Q: How does a binder cover exposed hydrophobic side chains when hydroxyls and acidic loops lie among them, each costly to strip of water? That is the problem posed by this site on a bacterial thioredxin family protein.

The target sequence is: MFLYSRTGCCLCEGLEQRLRDLNLEQDIHPLTLVVVDIDSSDCSAPLRAQYDLEVPVLVLEDTELPRVSPRLSGDGLRHWLQRVCATVCAKEPGSD

The starting nanobody is: EVQLQASGGGLVQAGGSLRLSCAASGRLSPHVTVAWFRQAPGKEREFVTAINLPFDKTSYTDSVKGRFTISRDNAKNTVYLEMNSLKPEDTAVYYCATTRRPSLEPLTSESDYYYWGQGTQVTVSS

Predicted structure:
């Protein structure tokens, strides 16, 4: 799961911390959180332009997830992630 | 869903050049890697080159380094393979493919690629 972020973005930093507090890698679903700073010199110009005004953005597989409420944390956030992961993984396997 | 169309193949003499195109029918996710693979008659399909769209990182198999260049046109949802100094051993069906998951690096294993185009034939005569 990728989190597109920006240094100094309070919403980005808050979401990152709330996600790290869930221990997603060990607890419920084998998700690895990868945080990408869109201002990093490594990021492509098209990617930066796409998310410049949109961060924070969560991407699971090829799916951009709905925006997370800043108030959603703890078990509420965990349950929301379980639901969106189930929905994304429930995509028809034969679509390829 | 993404459908890929590889085109631009043909017959060319050794030392010649071709440009292949991989056009996507849907919007390419800005998170994926796009790659070219090739399969010569009687051989296994092999990795040729890839471009990682988030970071513009590229990878080339050793036999094509300096001769082949992968590039993209984001506005046209198209990835190009420019092939120069072509050799008879470059004769193959060329396939384009994309990953489904975001990655930090251009991936080189066939099993990492989810969406596949139909191939385009490249024939290099000596």

A: It needs close packing, plus partners for the polar groups it buries. Every structure and outcome here is computed rather than measured. Numbering runs sequentially along each chain, without an antibody scheme, and all swaps are in the binder.

Q: Is His31Met/Pro54Leu/Phe55Leu/Arg100Tyr expected to keep, gain or lose binding? His31 rests on target Tyr4 and Val59, Pro54's backbone bonds to target Ser44, Phe55 covers target Val36, Asp42 and Cys43, and Arg100 forms a salt bridge with target Asp62.

A: It is predicted to lose binding. With all three binding loops changed and no reliable pose, no single swap can be blamed.

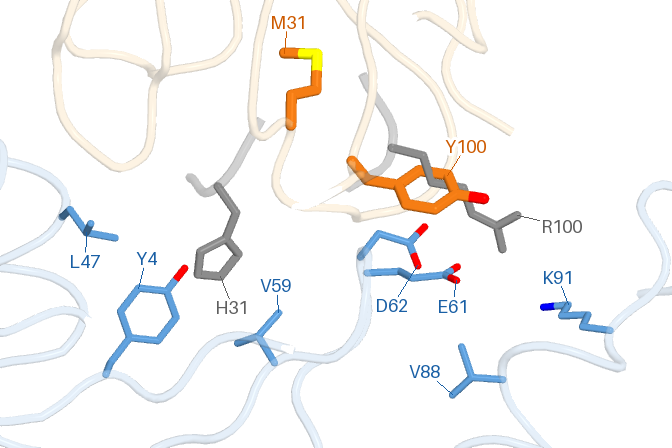
Arg100Tyr and His31Met near target Tyr4, Val59 and Asp62, with old side chains gray, new ones orange and target residues blue. The close-ups each come from a single predicted structure, whose polar contacts are dashed; the text counts only contacts that most of the models share.

Q: Is binding worse or better with Phe55Pro/Ser103His? Phe55 supplies that ring against target Val36, while Ser103 only grazes target Phe2.

A: Worse, by prediction. The new contacts are uncertain, but proline probably cannot cover the surface that phenylalanine does.

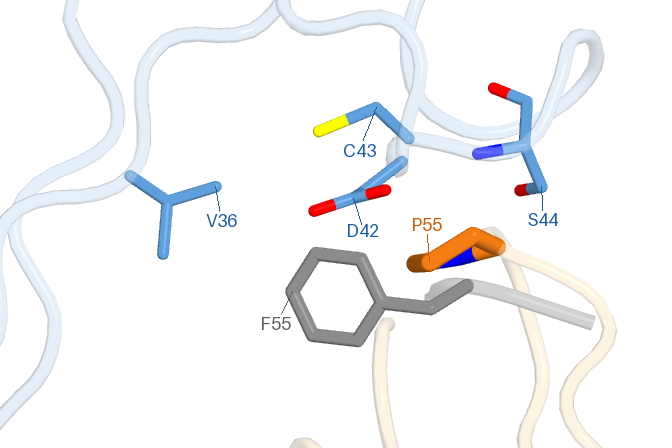
Phe55Pro, laid onto the parent's pose, near target Val36, Asp42 and Cys43.

Q: If we make Arg100Gly/Pro102Ala/Leu104Gly/Tyr114Leu, do we lose affinity? Arg100 pairs with target Asp62, Pro102 meets target Phe2 and Glu61, Leu104 meets target Phe2 and Val34, and Tyr114 brushes target Ser95.

A: Yes, predicted affinity falls. No clear pose emerges, though trimming positions 102 and 104 may leave target Phe2 poorly covered.

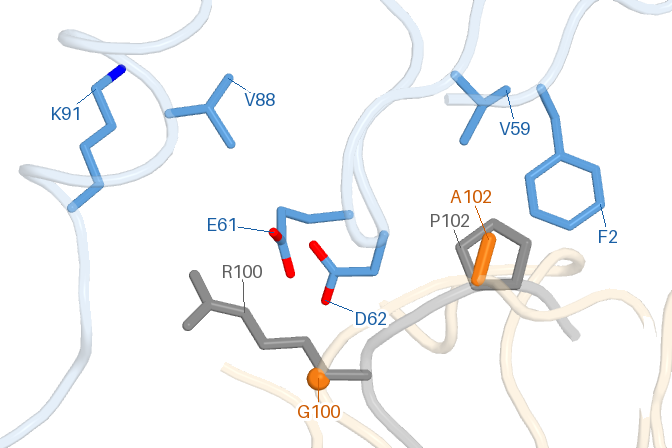
Pro102Ala and Arg100Gly near target Phe2, Glu61 and Asp62.

Q: What should we expect from Tyr114Leu alone, given that tyrosine's faint contact with target Ser95?

A: It is expected to keep about the same binding, and is not adopted. Its placement is unresolved, but the ring seems to contribute little.

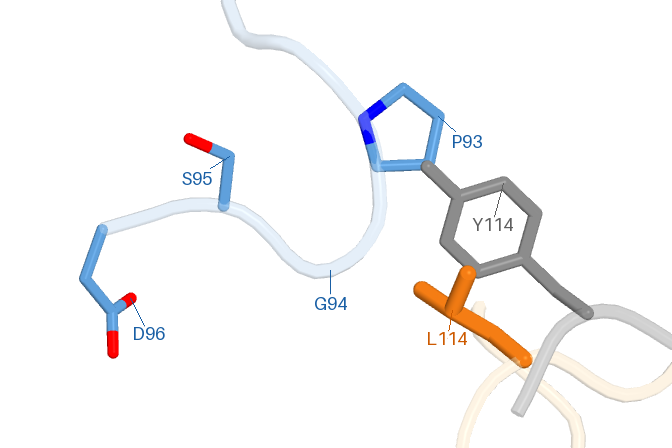
Tyr114Leu near target Pro93 and Ser95.

Q: Is Pro30Thr/Leu53Trp/Asp56Pro/Arg101Lys worse or better? Pro30 lies against target Leu47 and Gln50, Leu53's backbone bonds to target Ser44, which Asp56 skims, and Arg101 pairs with target Glu61.

A: Neither; predicted binding is about unchanged, and the parent sequence stays. The geometry is uncertain, but lysine retains the positive charge, and a backbone bond need not depend on leucine's side chain.

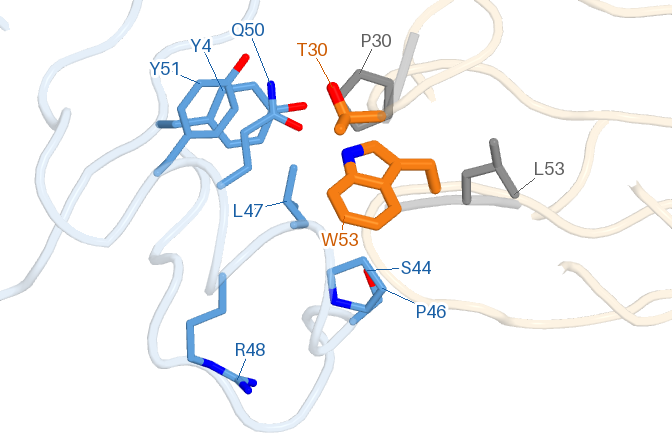
Pro30Thr and Leu53Trp, laid onto the parent's pose, near target Ser44, Leu47 and Gln50.

Q: Does Leu104Phe/Tyr114His cost affinity? Leu104, in CDR3, sits against target Phe2 and Val34, and Tyr114 hardly reaches target Ser95.

A: Yes, computed affinity falls. A rigid ring may fit there less well than leucine, although no dependable structure supports that inference.

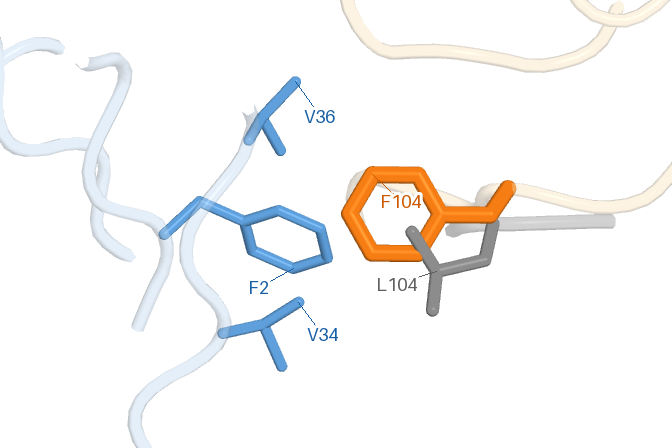
Leu104Phe near target Phe2, Val34 and Val36.

Q: Should Pro30Glu/Phe55Trp/Pro102Val/Tyr114Thr keep, gain or lose binding? On the target, Pro30 contacts Leu47 and Gln50, Phe55 the Val36 patch, Pro102 Phe2 and Glu61, and Tyr114 just the edge of Ser95.

A: It is expected to lose binding. The pose is unclear; tryptophan may be too bulky, or glutamate unwelcome beside a leucine.

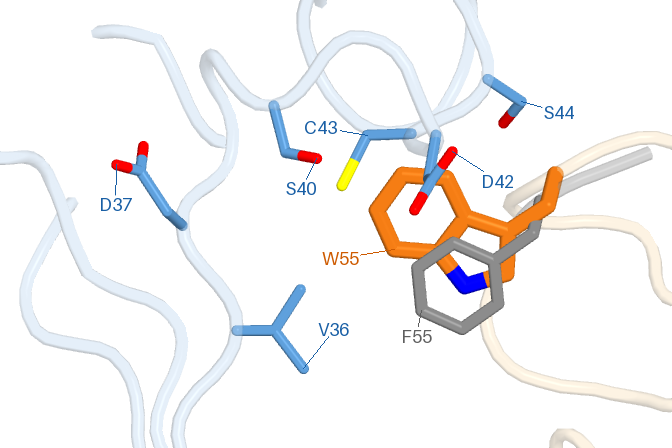
Phe55Trp, laid onto the parent's pose, near target Val36, Asp42 and Cys43.

Q: Is binding worse or better with Pro54Ala? This CDR2 proline hydrogen-bonds through its backbone to target Ser44.

A: Better in the prediction, so this becomes the parent sequence. Ala54 keeps those bonds and adds contact with target Leu47. Elsewhere, Pro102 reaches target Val59, while Tyr115 and the backbone of Arg100 lose hydrogen bonds to target Asp62. Removing proline's ring probably lets the loop settle against the target helix.

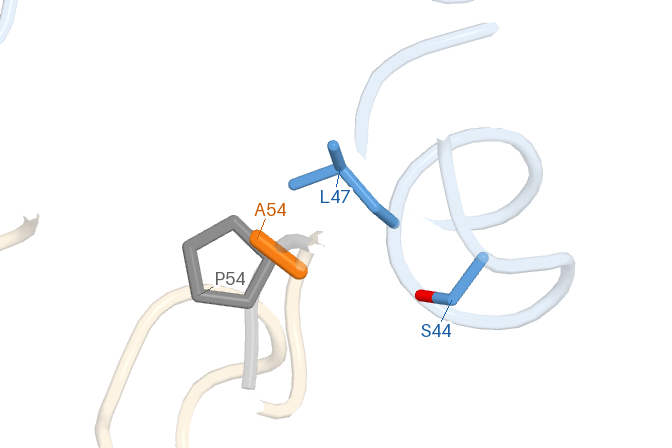
Pro54Ala near target Ser44 and Leu47.

Q: If we now make Phe55Leu/Pro102Glu/Ser103Asp/Leu104Ile, do we lose affinity? Phe55 covers the target's Val36 patch, and the other three border target Phe2, with Pro102 also on target Val59 and Leu104 on target Val34.

A: Yes, predicted affinity falls sharply. The design cannot be placed reliably, but two new carboxylates plausibly suit neither this nonpolar surface nor the acidic loop beside it.

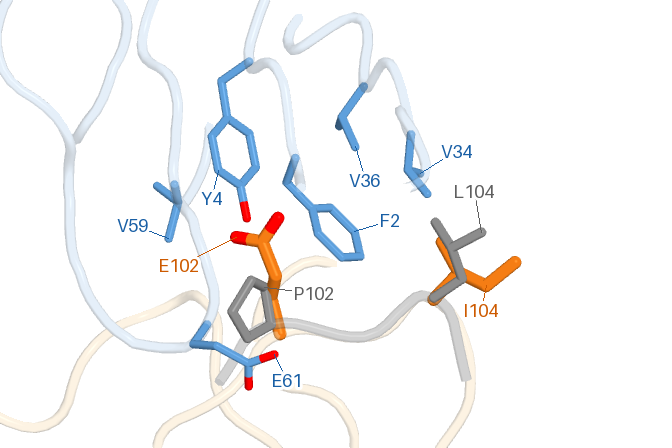
Pro102Glu and Leu104Ile, laid onto the parent's pose, near target Phe2, Val34, Val59 and Glu61.

Q: What is expected of Pro30Ser/Arg100Asn/Ser103Gly/Leu104Arg? Pro30 touches target Leu47 and Gln50, Arg100 bonds to target Asp62 and Ser95, Ser103 skims target Phe2, and Leu104 covers target Phe2 and Val34.

A: A large predicted loss of binding. The new contacts are unknown, though putting a charge on the hydrophobic surface under position 104 is one plausible cause.

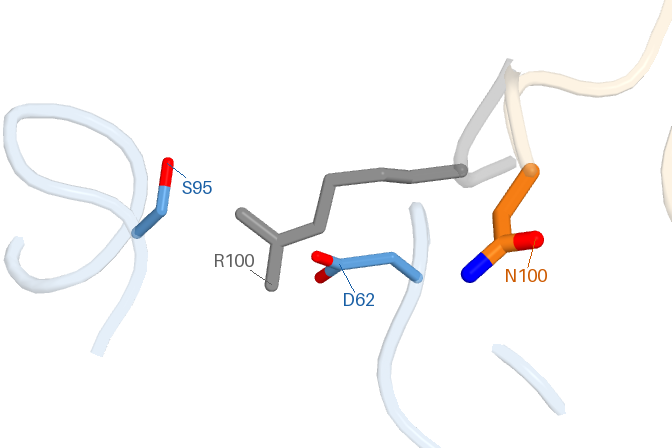
Arg100Asn, laid onto the parent's pose, near target Asp62 and Ser95.

Q: Is His31Asn/Arg100Gly worse or better? In this parent sequence, His31 only grazes target Tyr4, Leu47 and Tyr51, while Arg100 has a salt bridge to target Asp62 and a hydrogen bond to target Ser95.

A: Better, as modelled, and both swaps carry forward. Asn31 nestles against target Tyr4 and hydrogen-bonds to both tyrosines. Gly100 scarcely meets target Asp62, and binder Arg72 stops packing against target Pro46. The compact amide, both donor and acceptor, seems suited to the two hydroxyls, though neither swap is isolated. The salt bridge is evidently dispensable in this combination.

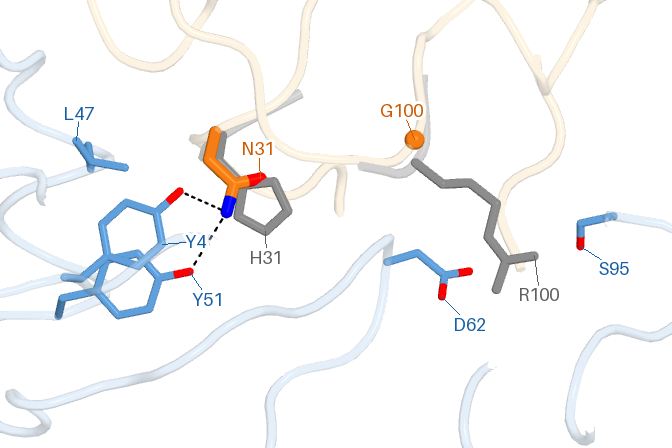
His31Asn and Arg100Gly near target Tyr4, Tyr51 and Asp62.

Q: Do we lose affinity with Pro30Met/Asn31Arg/Gly100Tyr/Pro102Arg? Pro30 lies along target Pro46, Leu47 and Gln50, Asn31 links the two target tyrosines, Gly100 brushes target Asp62, and Pro102 covers target Phe2 and Val59.

A: Yes, computed affinity drops steeply. No trustworthy pose results, but four larger side chains may crowd the interface, and arginine is unlikely to reproduce asparagine's short-range bonds.

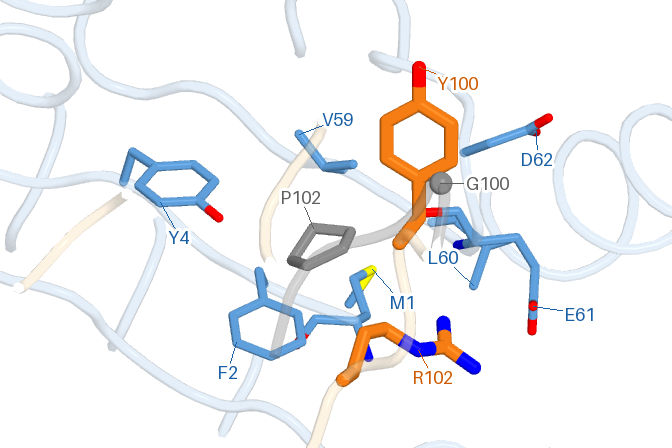
Pro102Arg and Gly100Tyr, laid onto the parent's pose, near target Phe2, Val59 and Asp62.

Q: Is Ser29Asn likely to keep, gain or lose binding? Ser29, in CDR1, has no lasting contact with the target.

A: It is predicted to lose binding. Asn29 finds no steady partner either, so the contacts do not explain the result.

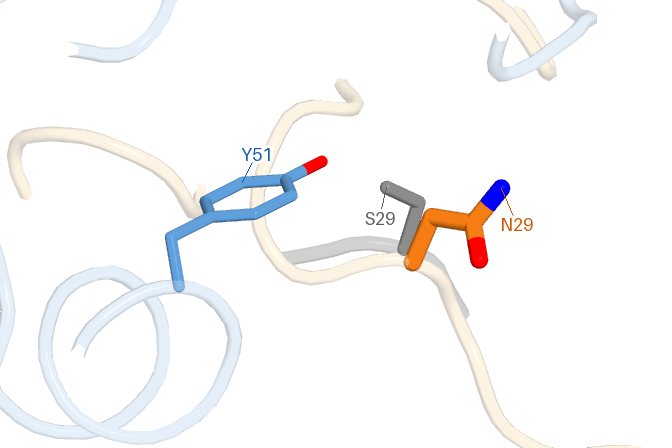
Ser29Asn near target Tyr51.

Q: Is binding worse or better with Ser29Asn/Pro102Leu, changing both that free serine and the proline on target Phe2 and Val59?

A: Worse than the parent sequence, by prediction. Asn29 bonds to the backbone of target Asp62, and Leu102 contacts target Phe2 and forms a backbone bond with target Glu61. Asn31 gains target Val59, and Arg72 gains target Ser44 and Pro46. However, Pro30 leaves target Pro46, Leu104 leaves target Val34, and Arg101 loses its salt bridge to target Glu61. The contacts alone do not explain the balance.

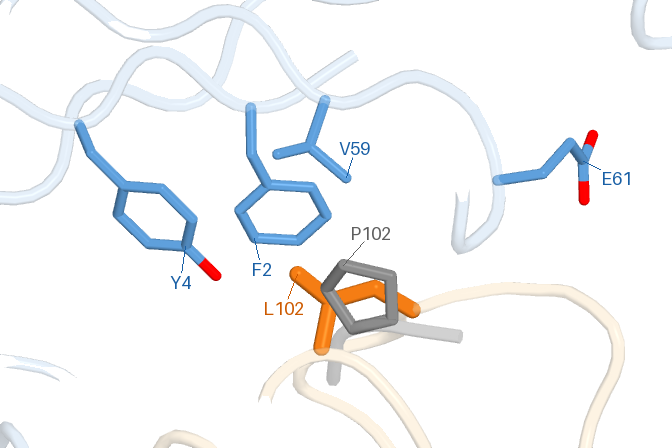
Pro102Leu near target Phe2, Val59 and Glu61.

Q: If we make Phe55Tyr, on the ring that meets target Val36, Asp42 and Cys43, do we lose affinity?

A: Yes, predicted affinity falls a long way, from one added hydroxyl. The pose is uncertain, but the patch may offer that group neither room nor a hydrogen-bond partner.

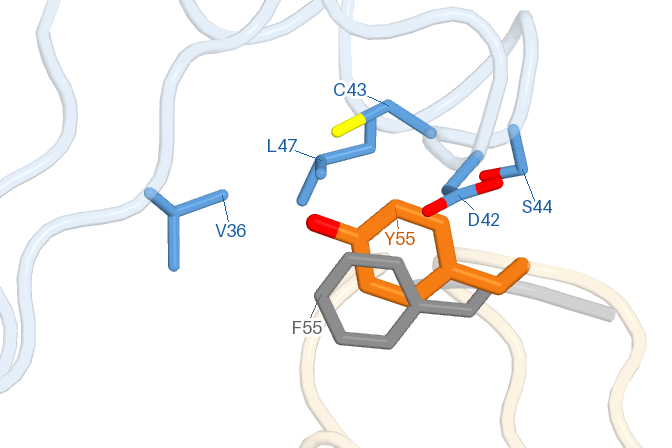
Phe55Tyr, laid onto the parent's pose, near target Val36, Asp42 and Cys43.

Q: Should Ser29Asn/Pro30Leu/Pro102Leu/Tyr114Leu keep, gain or lose binding? Ser29 and Tyr114 lack steady contacts, Pro30 rests on target Pro46, Leu47 and Gln50, and Pro102 on target Phe2 and Val59.

A: It is expected to gain binding, and becomes the parent sequence. Asn29 bonds to the backbone of target Asp62, Leu30 lies against target Pro46 and Gln50, Leu102 covers target Phe2 and pairs backbones with target Glu61, and Leu114 grazes target Glu92 and Pro93. Asn31 adds target Val59 and Asp62, and Asp56 adds target Ser44. Ala54 loses target Leu47, Leu104 loses target Val34, and Arg101 loses its salt bridge.

Since Ser29Asn/Pro102Leu alone fares worse, the difference lies with Pro30Leu, Tyr114Leu or both. Leucine's fit on the target helix is the likelier cause, as Tyr114Leu is neutral in the starting design.

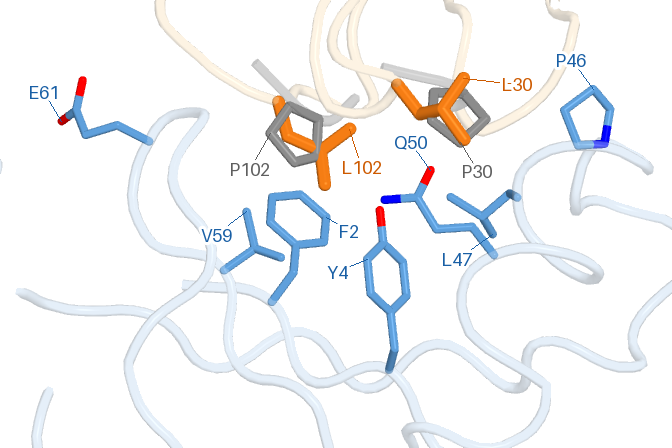
Pro102Leu and Pro30Leu near target Phe2, Pro46, Gln50 and Glu61.

Q: Is Asn29Ser/Leu30Pro/Gly100Arg/Leu104Arg worse or better? Asn29 and Gly100 now both bond to the backbone of target Asp62, Leu30 meets target Pro46 and Gln50, and Leu104 meets target Phe2.

A: Far worse in predicted binding. Ser29 loses its bond, Pro30 shifts to target Leu47, Gln50 and Tyr51, and Ala54 regains target Leu47. Arg100 keeps the backbone bond without forming a salt bridge, and Arg104 still touches target Phe2. Unpaired charges and the altered CDR1 contacts may both contribute.

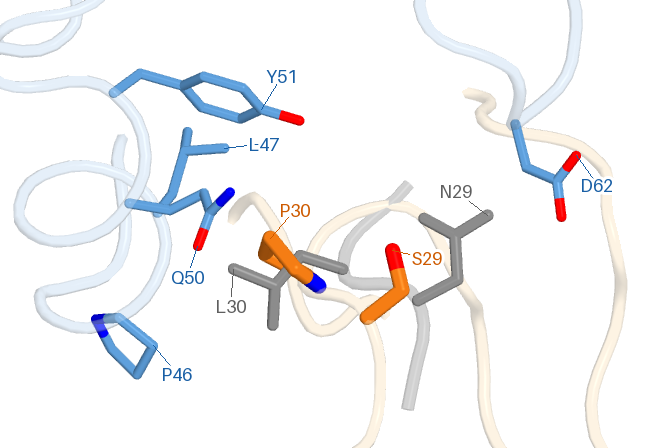
Leu30Pro and Asn29Ser near target Pro46, Gln50 and Asp62.

Q: Does Leu30Pro/Gly100Arg/Leu102Pro/Leu104Arg cost affinity? Leu30 sits on the target helix, Gly100 and Leu102 pair with the backbone of target Asp62 and Glu61, and Leu102 and Leu104 share target Phe2.

A: Yes, modelled affinity falls heavily. There is no firm pose, but proline cannot donate a backbone hydrogen bond, and arginine again replaces a hydrophobic residue at 104.

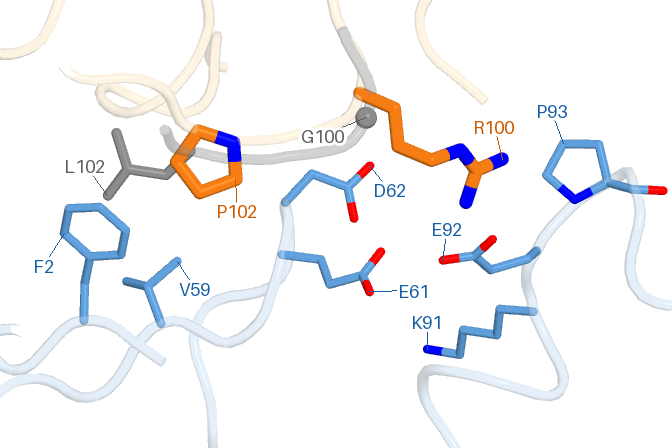
Leu102Pro and Gly100Arg near target Phe2, Glu61 and Asp62.

Q: Is Asn29Lys/Asn31Thr/Phe55Asn/Leu102Phe expected to keep, gain or lose binding? On the target, Asn29 bonds to Asp62, Asn31 bonds to Tyr4 and Tyr51, Phe55 covers Val36 and Cys43, and Leu102 engages Phe2 and Glu61.

A: It is predicted to lose a great deal. The arrangement is unresolved, but threonine may not span both tyrosines, and asparagine probably replaces a phenyl ring poorly.

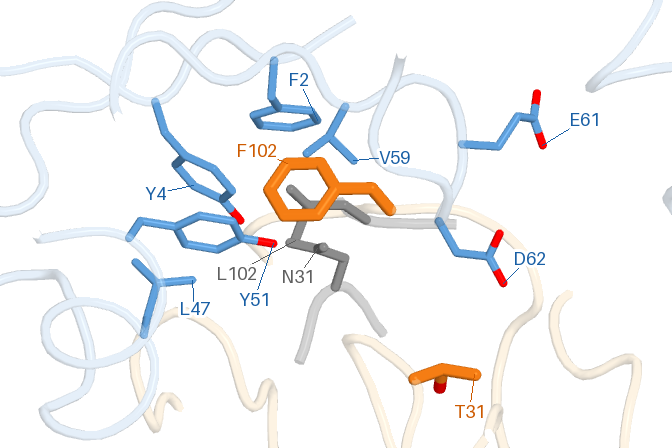
Asn31Thr and Leu102Phe, laid onto the parent's pose, near target Phe2, Tyr4 and Tyr51.

Q: Which design comes out best overall?

A: The one carrying Ser29Asn/Pro30Leu/His31Asn/Pro54Ala/Arg100Gly/Pro102Leu/Tyr114Leu. It is predicted to bind far better than the start, with moderate confidence in its modelled interface.

Its sequence is: EVQLQASGGGLVQAGGSLRLSCAASGRLNLNVTVAWFRQAPGKEREFVTAINLAFDKTSYTDSVKGRFTISRDNAKNTVYLEMNSLKPEDTAVYYCATTGRLSLEPLTSESDYLYWGQGTQVTVSS

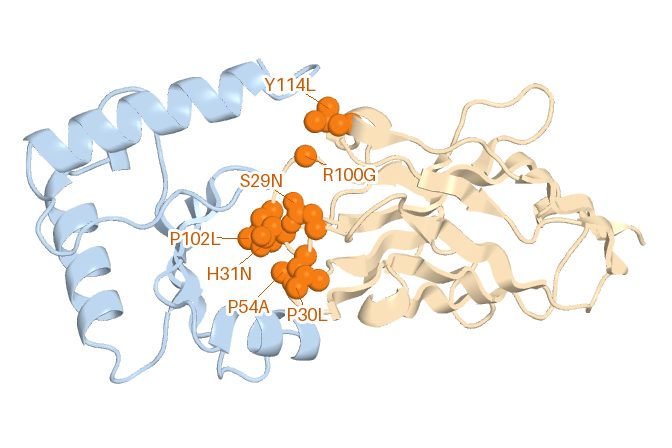
The whole final complex, with the target pale blue, the binder pale orange and side chains that differ from the start as orange spheres.

Q: What does this target want from a binder?

A: The predictions favor hydrophobic cover edged by neutral hydrogen bonds. In CDR1, that means a small amide at 31 for target Tyr4 and Tyr51, and leucine at 30 against target Pro46 and Gln50. Asn29 reaches target Asp62 only alongside other swaps, and is unfavorable alone.

In CDR2, where single swaps give the clearest evidence, they favor alanine over proline at 54, its backbone bonded to target Ser44, and phenylalanine at 55 on target Val36 and Cys43. Nearby, the binder's framework residues Arg72 and Asn74 rest on target Pro46.

In CDR3, the favored combination has leucines at 102 and 104 on target Phe2, and holds target Glu61 and Asp62 through the backbones of Leu102 and Gly100, without salt bridges.

The predictions argue against replacing Phe55, even with tyrosine, and, on evidence from combined swaps only, against charged side chains at 102 or 104.